# Side-chain changes in a minibinder for a sugar epimerase

The target is a nucleoside-diphosphate sugar epimerase from Corynebacterium sp. 13CS0277, or possibly one domain of it.

Target sequence: MGVRWAAMTQTVLIFGAHGRVARLATPLLAERGCKVLGVIRQPAHAEDVRADGAEPMLVDALSMNVDELAALMEPADVVVWSAGAAGRGGAEMTMAVDRDLALRVAEAAARTGTRLIMVSFVRMAVPAEHPLRTYSVAKRAADAGIRDLGYHEGLRYVILGPTALSDEPATGIAVIAEGDTAAAATPTSRALVAQVIAHYALQDDLPCVTVDFSDGVQATAEVLP

Starting binder, 90 residues: MSRYTLTLERDDDGRVTVTVRVTDTGEVVLSFTFDPDEFFEENSGLSHAEIARKVMAEYGADPDDDELLYYLFLLFFFLSFADFDDGFVM

Modelled complex:
């Protein structure tokens, strides 16, 4: 079964293109006929990103303002945020990357009419004293800012809230209701996250909601909003 | 206020040291150092809660200590989102 509209190429810009989720998402997108532009910060990662099927873009995204980011994403139909400080550089770097840069990217997407797929994490309680609390604070602030841009500036987006990530093969999916603590304990394969990214990247619009999920038994196309 | 204080330090080689202390006394309950990539590979197939229980058992912590279990679960949860090959987008 061929899809005739597939002759129209979607251009996908991925922040964090050498990350484990993105390296699984890029081949799925390329296989489906997307042009993928992969943002990296290390020249050594370019070969891997190219092998995945993306054009590597070596830029210092952290130093870019909203206007520069908007220029960068001008060719893109959709931008994927799959990046983070990964705990490096302490709380200051976590806030600079996971909150501030993510929000500058979201603001740029709003200005250019680019759709945003945000890889976040499942909504769950994190004790104030936990050393990785800053990561949660940053991601929750970015999520809230994205929702605000959707409401006030017309940003089209989806916020993906996977549970803890595993390298197990993907299964079906389970959508998790906010506050369902027991469901949030089930891991999410990185391969499933990549499949969900590809699912939304191929759509003409996005539902402007948060989707928390894990691996499960349901078909992805049947349960995702 | 939490019974435990958990600290995490990362060295230049990417190894992570976790130390859990009793908040009121400063007494160390457990401390361990690991390479995250090796650690998650060695524990492949386990959920993050199962890994937390395994660590608690290895270090002699009370298996019914749900607060410690949750703290360690969250540690491994958030470390699973870390890309230790690339610390941040440039």
């Amino acid at each position: 079964m061929g899809v005739r509209w597939a002759a129209m190429t979607q251009t996908v810009l991925i922040f964090g293109a050498h990350g484990r989720v993105a390296r699984l998402a890029t081949p799925l997108l390329a296989e489906r006929g997307c042009k993928v532009l992969g943002v990296i910060r290390q020249p050594a990662h370019a070969e891997d990103v190219r092998a995945d099927g993306a054009e590597p873009m070596l830029v210092d995204a952290l130093s870019m303002n909203v206007d520069e980011l908007a220029a960068l994403m001008e060719p893109a139909d959709v931008v994927v945020w799959s990046a983070g400080a990964a705990g490096r550089g302490g709380a200051e770097m976590t806030m600079a990357v996971d909150r501030d840069l993510a929000l500058r990217v979201a603001e740029a997407a709003a200005r250019t009419g680019t759709r945003l797929i945000m890889v976040s994490f499942v909504r769950m309680a994190v004790p104030a004293e936990h050393p990785l609390r800053t990561y949660s604070v940053a991601k929750r602030a970015a999520d809230a800012g994205i929702r605000d841009l959707g409401y006030h500036e017309g940003l089209r987006y989806v916020i993906l809230g996977p549970t803890a990530l595993s390298d197990e093969p993907a299964t079906g999916i389970a959508v998790i209701a906010e506050g369902d603590t027991a469901a949030a304990a089930t891991p999410t394969s990185r391969a499933l996250v990549a499949q969900v990214i590809a699912h939304y990247a191929l759509q003409d619009d996005l539902p402007c909601v948060t989707v928390d999920f894990s691996d499960g038994v349901q078909a992805t196309a049947e349960v995702l909003p | 206020m939490s019974r435990y204080t958990l600290t995490l330090e990362r060295d230049d080689d990417g190894r992570v040291t976790v130390t859990v202390r009793v908040t009121d006394t400063g007494e160390v309950v457990l401390s361990f150092t690991f390479d995250p990539d090796e650690f998650f590979e060695e524990n492949s197939g386990l959920s993050h809660a199962e890994i937390a229980r395994k660590v608690m058992a290895e270090y002699g912590a009370d298996p019914d200590d749900d607060e410690l279990l949750y703290y360690l679960f969250l540690l491994f949860f958030f470390l699973s989102f870390a890309d230790f090959d690339d610390g941040f987008v440039m």

The site includes nonpolar target residues such as Phe121, Leu132 and Leu165, bordered by loops and charged side chains. The binder meets it mainly through its third helix and C-terminal tail. All structures and binding effects here come from computation, not experiment.

Every change is to the binder. Each variant is built on the running best and replaces it only if predicted to bind better.

## Helix 3 and the tail

Variant 1 changes leucine 8 to isoleucine and phenylalanine 81 to histidine. Leu8, in strand 1, grazes target Leu132; Phe81, in helix 3, lies against target Phe121, Pro162, Thr163 and Leu165. Is it correct to say this outperforms the starting design?

Prediction: Yes, and it becomes the running best. Ile8 packs against target Pro131 and Leu132. His81 keeps Phe121 and Leu165 and hydrogen-bonds to the target's Thr163 backbone. A ring with a polar edge may suit this spot, though either change could be responsible.

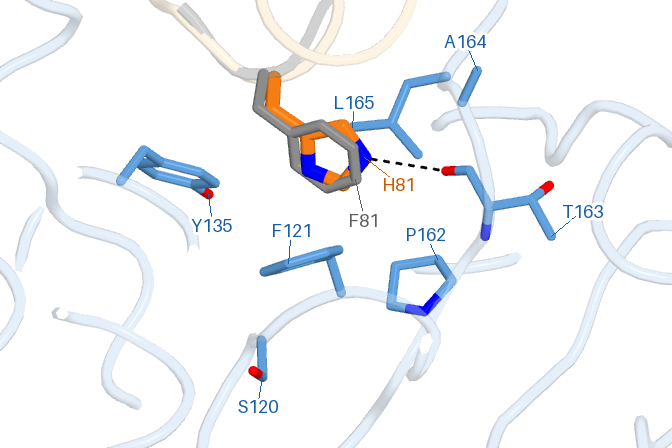
Phenylalanine 81 to histidine, with the old side chain gray, the new one orange, and target residues including Phe121, Thr163 and Leu165 blue. Dashes in these pictures mark polar contacts in a single prediction; only those that persist from model to model count as bonds in the text.

Variant 2 changes phenylalanine 84 to aspartate and glycine 87 to proline. Phe84, in helix 3, has no stable partner; the tail's Gly87 brushes target Gln42. Is binding preserved, improved or reduced?

Prediction: Reduced. Asp84 forms a salt bridge with target Arg190, and Pro87 meets target Ala86 and Arg88. However, binder Met90 loses target Arg41 and Leu62, and binder Leu74 loses target Met124, which may outweigh the gains.

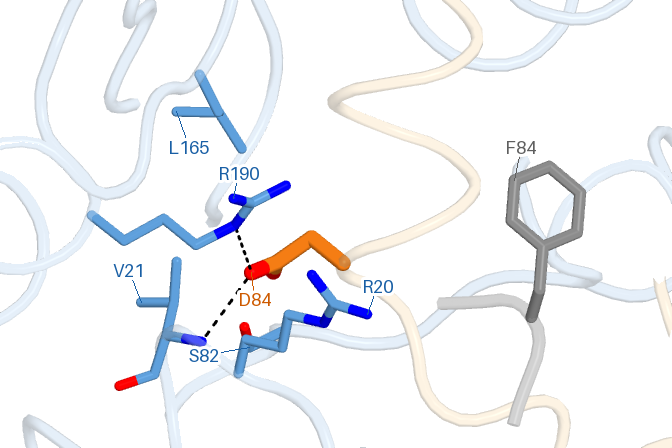
Phenylalanine 84 to aspartate, old binder overlaid on the new pose, near target Arg20 and Arg190.

Variant 3 changes aspartate 85 to glutamate, phenylalanine 88 to valine and methionine 90 to arginine, all in the tail. Asp85 skims target His18 and His45; Phe88 contacts target Arg41 and Ala85; Met90 rests on target Arg41, Leu62 and Met93. Should these go into affinity maturation?

Prediction: No; they seem to undermine binding. Glu85 pairs with target Arg20 and Val88 meets target Arg88, but Arg90 finds no lasting partner. The tail's old anchoring may be missed, though no single change can be blamed.

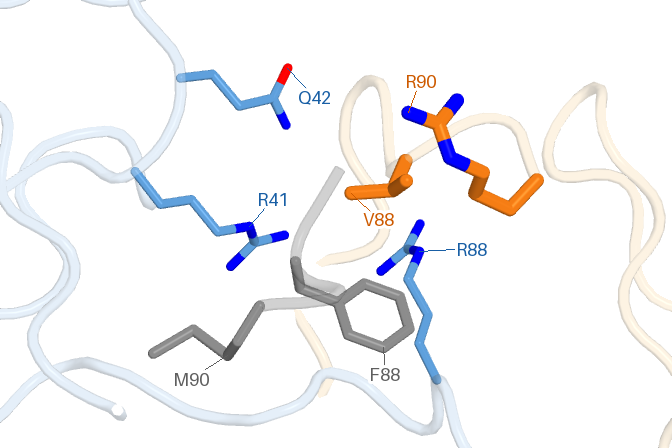
Phenylalanine 88 to valine and methionine 90 to arginine, old binder overlaid, near target Arg41, Gln42 and Arg88.

Variant 4 changes leucine 6 to isoleucine, phenylalanine 88 to asparagine and methionine 90 to glutamate. Leu6, in strand 1, sits on target Pro131; Phe88 and Met90 both hold target Arg41. Does this outperform the running best?

Prediction: No; it falls far short. Ile6 keeps Pro131, but Asn88 only grazes target Arg88 and Glu90 holds nothing. Binder His48 also loses its hydrogen bond to target Leu165. Making both tail positions polar probably sacrifices useful packing.

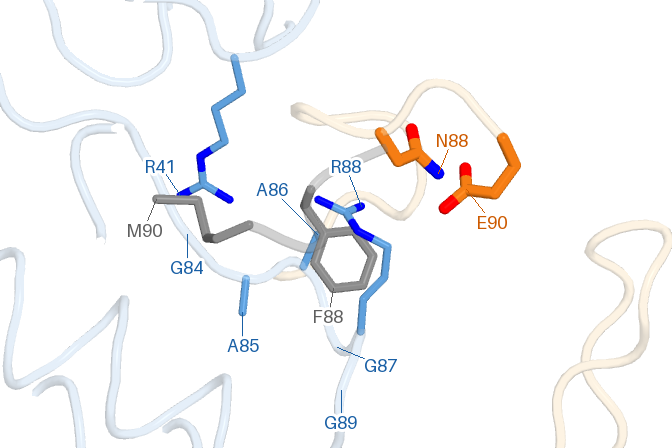
Phenylalanine 88 to asparagine and methionine 90 to glutamate, near target Arg41, Ala85 and Arg88.

Variant 5 changes serine 44 to arginine and aspartate 85 to glutamate. These loop residues lightly touch the target, Ser44 at Glu168 and Asp85 at His18 and His45. Does binding hold, rise or fall?

Prediction: It holds about level, so neither change is kept. Both new side chains remain marginal, and charges that find no partner plausibly add little.

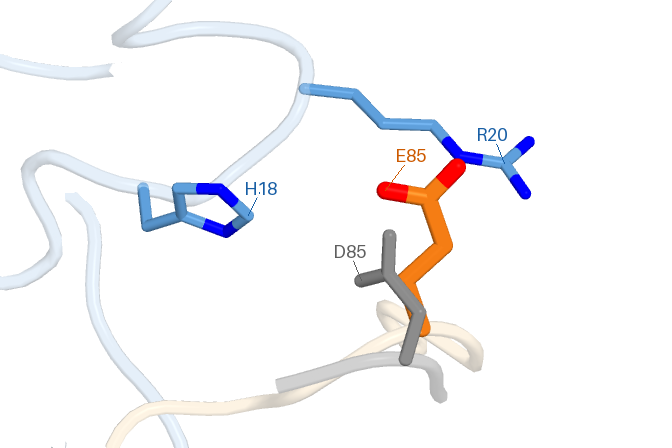
Aspartate 85 to glutamate, near target His18 and Arg20.

## The nonpolar patch and neighboring loops

Variant 6 changes aspartate 12 to valine and phenylalanine 78 to tyrosine. Asp12 is a loop residue without steady target contact; Phe78, in helix 3, nestles among target Phe121, Val126, Leu132 and Tyr135. Do these belong in affinity maturation?

Prediction: No; binding appears weaker. Val12 remains unengaged, while Tyr78 trades Phe121 and Val126 for target Pro131. The added hydroxyl may fit this largely nonpolar patch poorly.

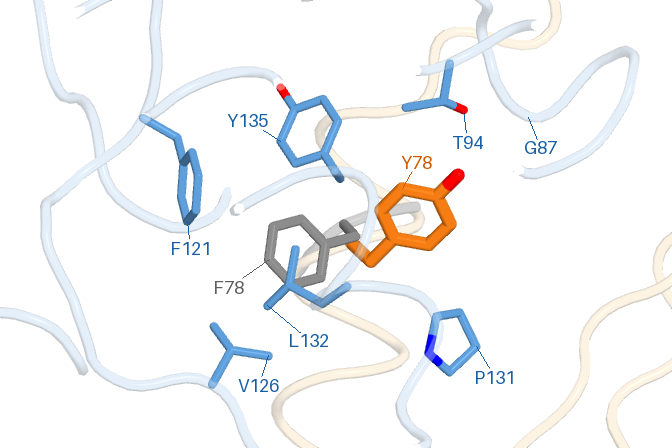
Phenylalanine 78 to tyrosine, among target Phe121, Val126, Pro131, Leu132 and Tyr135.

Variant 7 changes phenylalanine 84 to asparagine and phenylalanine 88 to valine. Phe84 lacks a steady partner; Phe88 packs against target Ala85 and makes a backbone hydrogen bond with target Arg41. Is it correct to say this beats the running best?

Prediction: Yes, and both changes carry forward. Asn84 has no stable contact either, and Val88 only brushes target Arg41 and Ala83, so the contacts do not explain the gain.

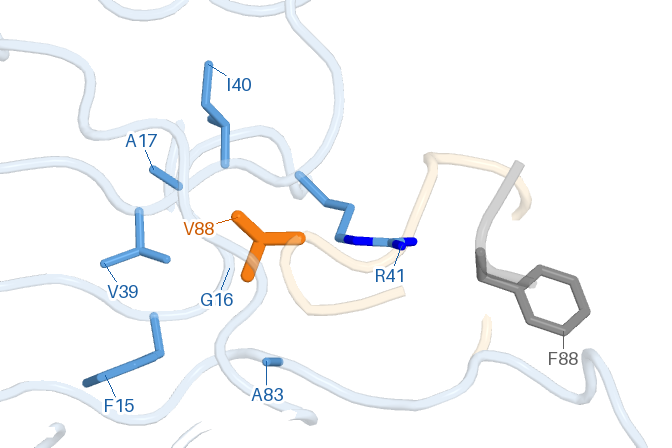
Phenylalanine 88 to valine, old binder overlaid, near target Ile40, Arg41 and Ala83.

Variant 8 changes leucine 6 to methionine, serine 47 to asparagine and phenylalanine 78 to leucine. Leu6 touches target Pro131, the loop residue Ser47 touches target Pro187, and Phe78 occupies the nonpolar patch. Is binding preserved, improved or reduced?

Prediction: Reduced. Met6 and Asn47 keep their partners, but Leu78 loses target Tyr135, and binder Tyr70 and Phe73 leave target Met124. Leucine may fill the patch less well than a flat ring, though the other changes could contribute.

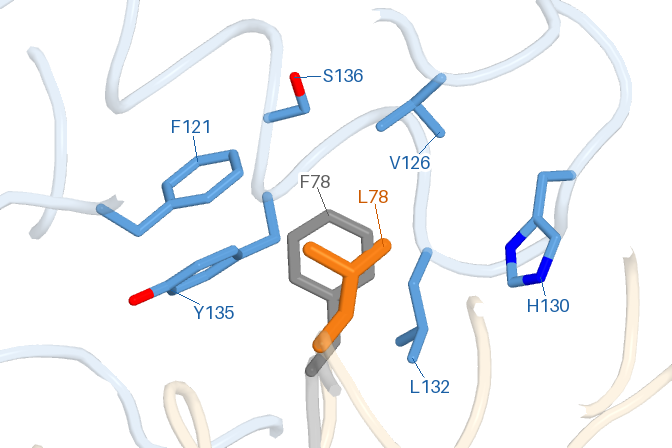
Phenylalanine 78 to leucine, among target Phe121, Val126, Leu132 and Tyr135.

Variant 9 changes asparagine 84 to aspartate and methionine 90 to arginine. Asn84 is unengaged; Met90 contacts target Arg41, Ala85, Met93 and Val97. Should these enter affinity maturation?

Prediction: Optional; binding seems unaffected, and the running best stays. Asp84 and Arg90 barely reach the target, while binder Val89 picks up target Ala85. This may compensate, and it suggests that Met90 is not essential.

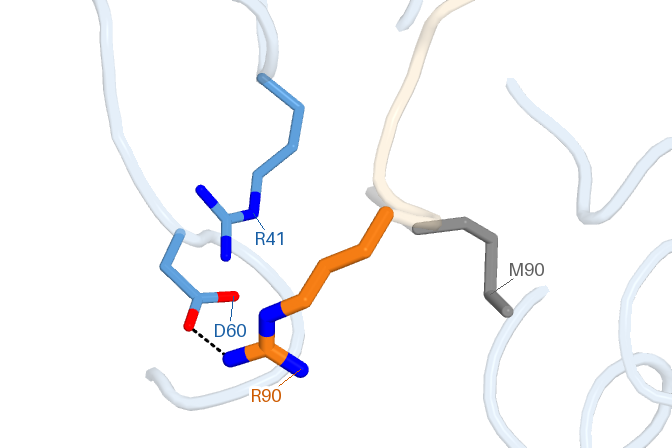
Methionine 90 to arginine, old binder overlaid, near target Arg41 and Asp60.

Variant 10 changes leucine 75 to alanine, aspartate 85 to glutamate and glycine 87 to proline. Each only skims the target: Leu75, in helix 3, at His130 and Leu132; Asp85 at His18, Gly19 and Arg88; Gly87 at Arg41. Does this outperform the running best?

Prediction: It does, and takes its place. Ala75's backbone hydrogen-bonds to target His130. Glu85 forms a salt bridge with target Lys139 and a hydrogen bond with Tyr135, despite the target's like-charged Asp98 nearby. Pro87 packs against target Ala86 and Arg88, and binder Asn84 now bonds to the target backbone at Arg20 and Val21. Proline may stiffen the tail while the longer acid reaches inward. Neither Glu85 nor Pro87 comes with a gain in earlier variants, so context probably matters.

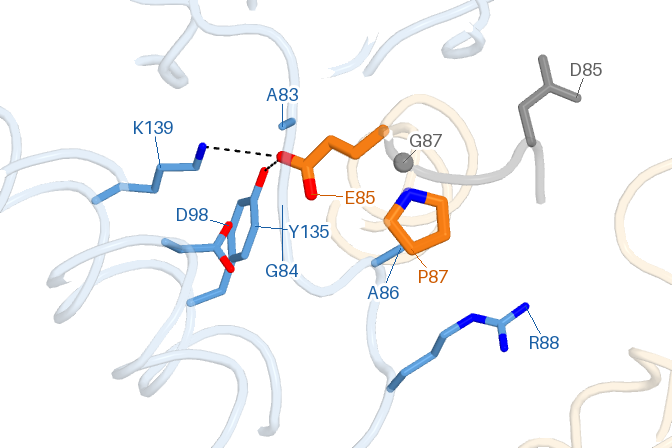
Aspartate 85 to glutamate and glycine 87 to proline, old binder overlaid, near target Ala86, Arg88, Tyr135 and Lys139.

## Helices 2 and 3 and their surroundings

Variant 11 changes serine 47 to asparagine and alanine 82 to methionine. Ser47 rests on target Pro187; Ala82, in helix 3, on target Ala86. Is binding maintained, strengthened or weakened?

Prediction: Weakened. Asn47 keeps Pro187 and Met82 adds target Leu132 and Tyr135, but binder His48, Leu74 and Ala75 each lose a contact. The extra bulk may nudge the helices out of place.

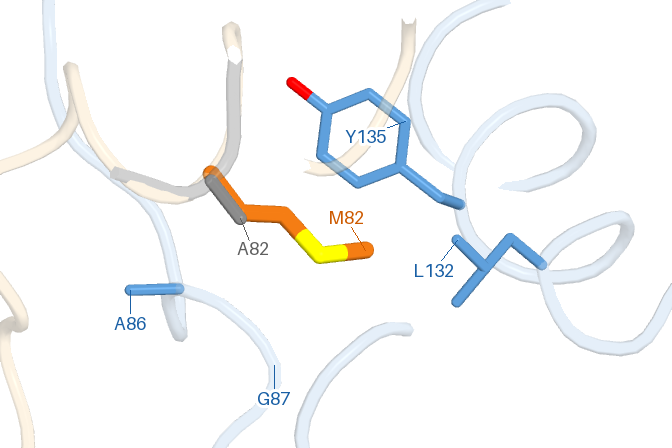
Alanine 82 to methionine, near target Ala86, Leu132 and Tyr135.

Variant 12 changes histidine 48 to tyrosine, aspartate 86 to glutamine and methionine 90 to tryptophan. His48, in helix 2, contacts target Ala164, Leu165 and Pro187; in the tail, Asp86 contacts target Gly16 and His18, and Met90 target Arg41. Should these advance to affinity maturation?

Prediction: No; they seem to impair binding. Gln86 gains a hydrogen bond to target His45, and Trp90 shifts to target Gln42 and Arg88. Tyr48 keeps its bond to the Leu165 backbone but loses packing against Leu165 and Pro187, perhaps because the larger ring crowds this edge.

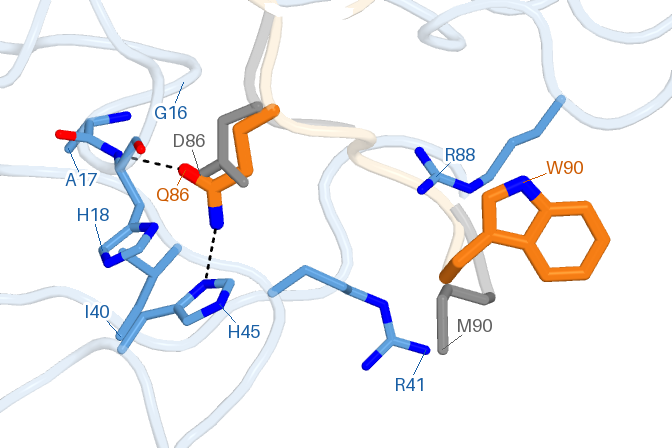
Aspartate 86 to glutamine and methionine 90 to tryptophan, near target His18, Arg41, His45 and Arg88.

Variant 13 changes phenylalanine 77 to tryptophan and phenylalanine 78 to leucine. In helix 3, Phe77 packs against target Phe121, Val122, Met124, Thr163 and Ala164, and Phe78 against target Leu132 and Tyr135. Is it correct to say this surpasses the running best?

Prediction: No; it underperforms by a wide margin. Trp77 keeps the same partners and Leu78 even adds some, but binder Ser47 and His48 leave target Pro187, and His48 loses its hydrogen bond. The bigger ring may lever helix 2 away.

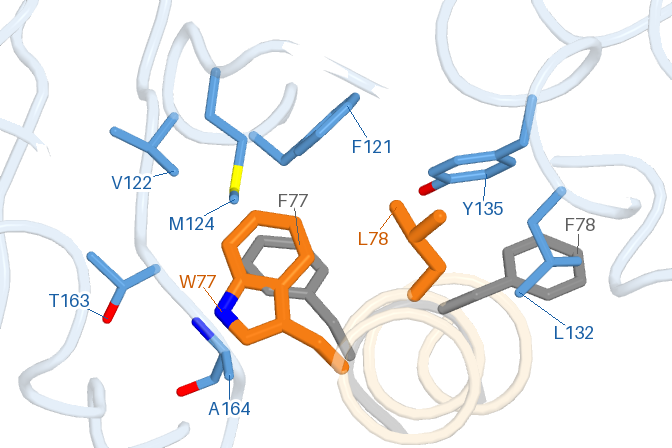
Phenylalanine 77 to tryptophan and phenylalanine 78 to leucine, among target Phe121, Met124, Leu132 and Tyr135.

Variant 14 changes serine 44 to arginine and asparagine 84 to aspartate. Ser44 hydrogen-bonds to target Glu168; Asn84 contacts target Arg20, Val21, Leu165 and Arg190. Is binding preserved, improved or reduced?

Prediction: Reduced, despite salt bridges from Arg44 to Glu168 and Asp84 to Arg190. Binder Ser47 and His48 lose target Pro187. Charged groups are costly to strip of water, so these pairs may offer little over the hydrogen bonds they replace.

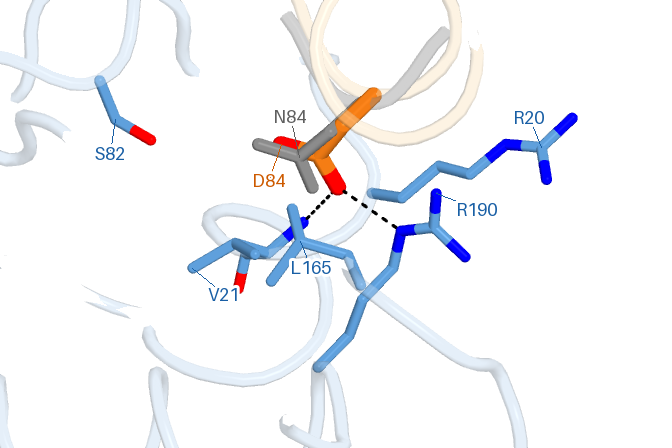
Asparagine 84 to aspartate, near target Arg20, Val21 and Arg190.

Variant 15 changes serine 47 to leucine and phenylalanine 77 to tryptophan. Ser47 touches target Pro187, and Phe77 sits between target Phe121, Met124 and Ala164. Do these merit a place in affinity maturation?

Prediction: No; binding seems to drop sharply. Trp77 retains its neighbors, but Leu47 hardly reaches Pro187 and binder His48 loses much of its hold. Both Trp77 variants fare very poorly, implicating its size, although neither tests it alone.

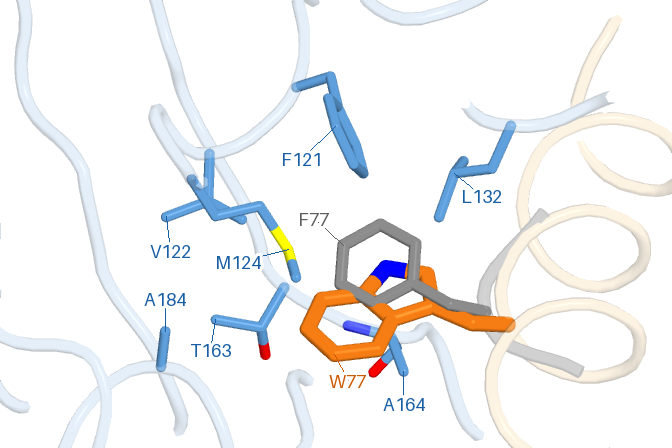
Phenylalanine 77 to tryptophan, among target Phe121, Val122, Met124 and Ala164.

Variant 16 changes leucine 6 to glutamate and aspartate 83 to leucine. Leu6 lies on target Pro131; Asp83, in helix 3, grazes target Arg20. Does this outperform the running best?

Prediction: No; it underperforms. Glu6 abandons Pro131 to hydrogen-bond with target His130, while binder Tyr71 loses its own bond there. Leu83's backbone bonds to Arg20. Swapping nonpolar packing for a competing polar contact may be a poor trade.

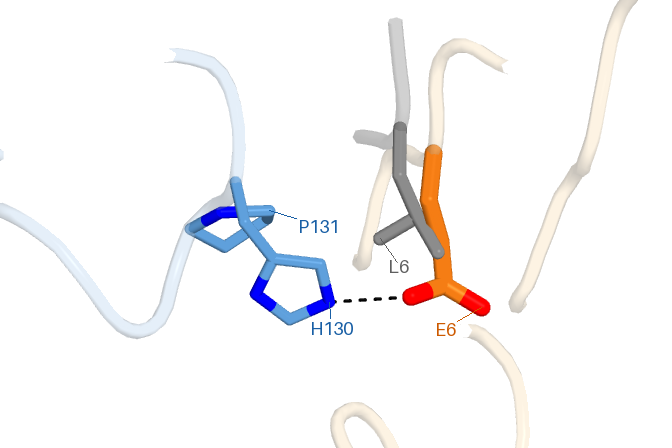
Leucine 6 to glutamate, beside target His130 and Pro131.

Variant 17 changes histidine 81 to methionine and glutamate 85 to methionine. His81 hydrogen-bonds to the target's Thr163 backbone, and Glu85 engages target Tyr135 and Lys139. Does binding hold, rise or fall?

Prediction: It falls. Both methionines preserve the packing, but the hydrogen bonds and salt bridge disappear, suggesting that at least one position needs its polar group.

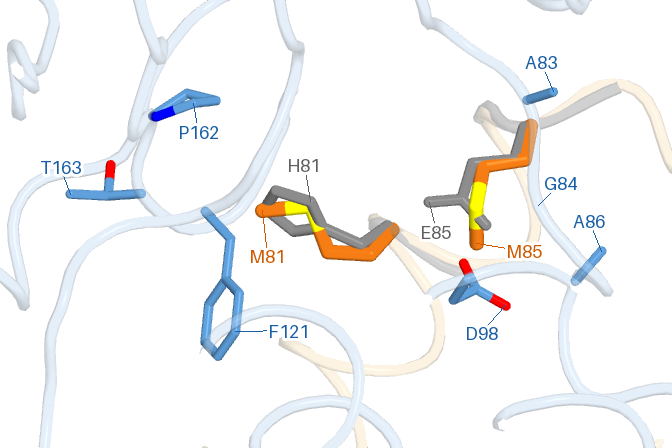
Histidine 81 to methionine and glutamate 85 to methionine, near target Gly84, Asp98, Phe121 and Thr163.

## What the target wants

The overall best is variant 10, which carries the changes from variants 1 and 7 as well. It is predicted to bind far better than the starting design, with a confidently modelled interface.

Final binder: MSRYTLTIERDDDGRVTVTVRVTDTGEVVLSFTFDPDEFFEENSGLSHAEIARKVMAEYGADPDDDELLYYLFLAFFFLSHADNEDPVVM

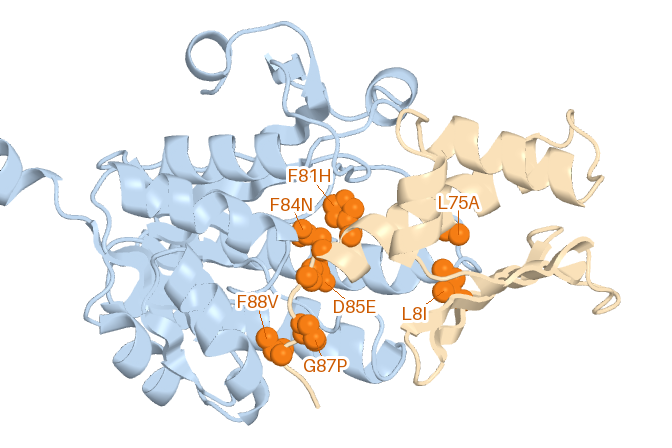
The final complex, target pale blue and binder pale orange, with side chains that differ from the start as orange spheres.

The predictions favor a nonpolar center on helix 3, with binder Phe77 and Phe78 filling the patch from target Phe121 to Tyr135, flanked by binder Tyr70, Tyr71 and Leu74. Beside it they favor polar groups with specific partners: binder His81 for the target's Thr163 backbone, neutral Asn84 for target Arg190 and the nearby backbone, and Glu85 for target Tyr135 and Lys139.

At the edges, they favor binder Leu6 and Ile8 against target Pro131, small Ser47 and His48 against target Pro187, and compact Pro87 and Val88 in the tail. Because the changes come in groups, these individual preferences remain inferences.

The predictions disfavor tryptophan at binder position 77, tyrosine or leucine at 78, extra bulk at 47, 48 or 82, and making both 88 and 90 polar. They give little reward for new salt bridges or contacts that come at the expense of existing packing.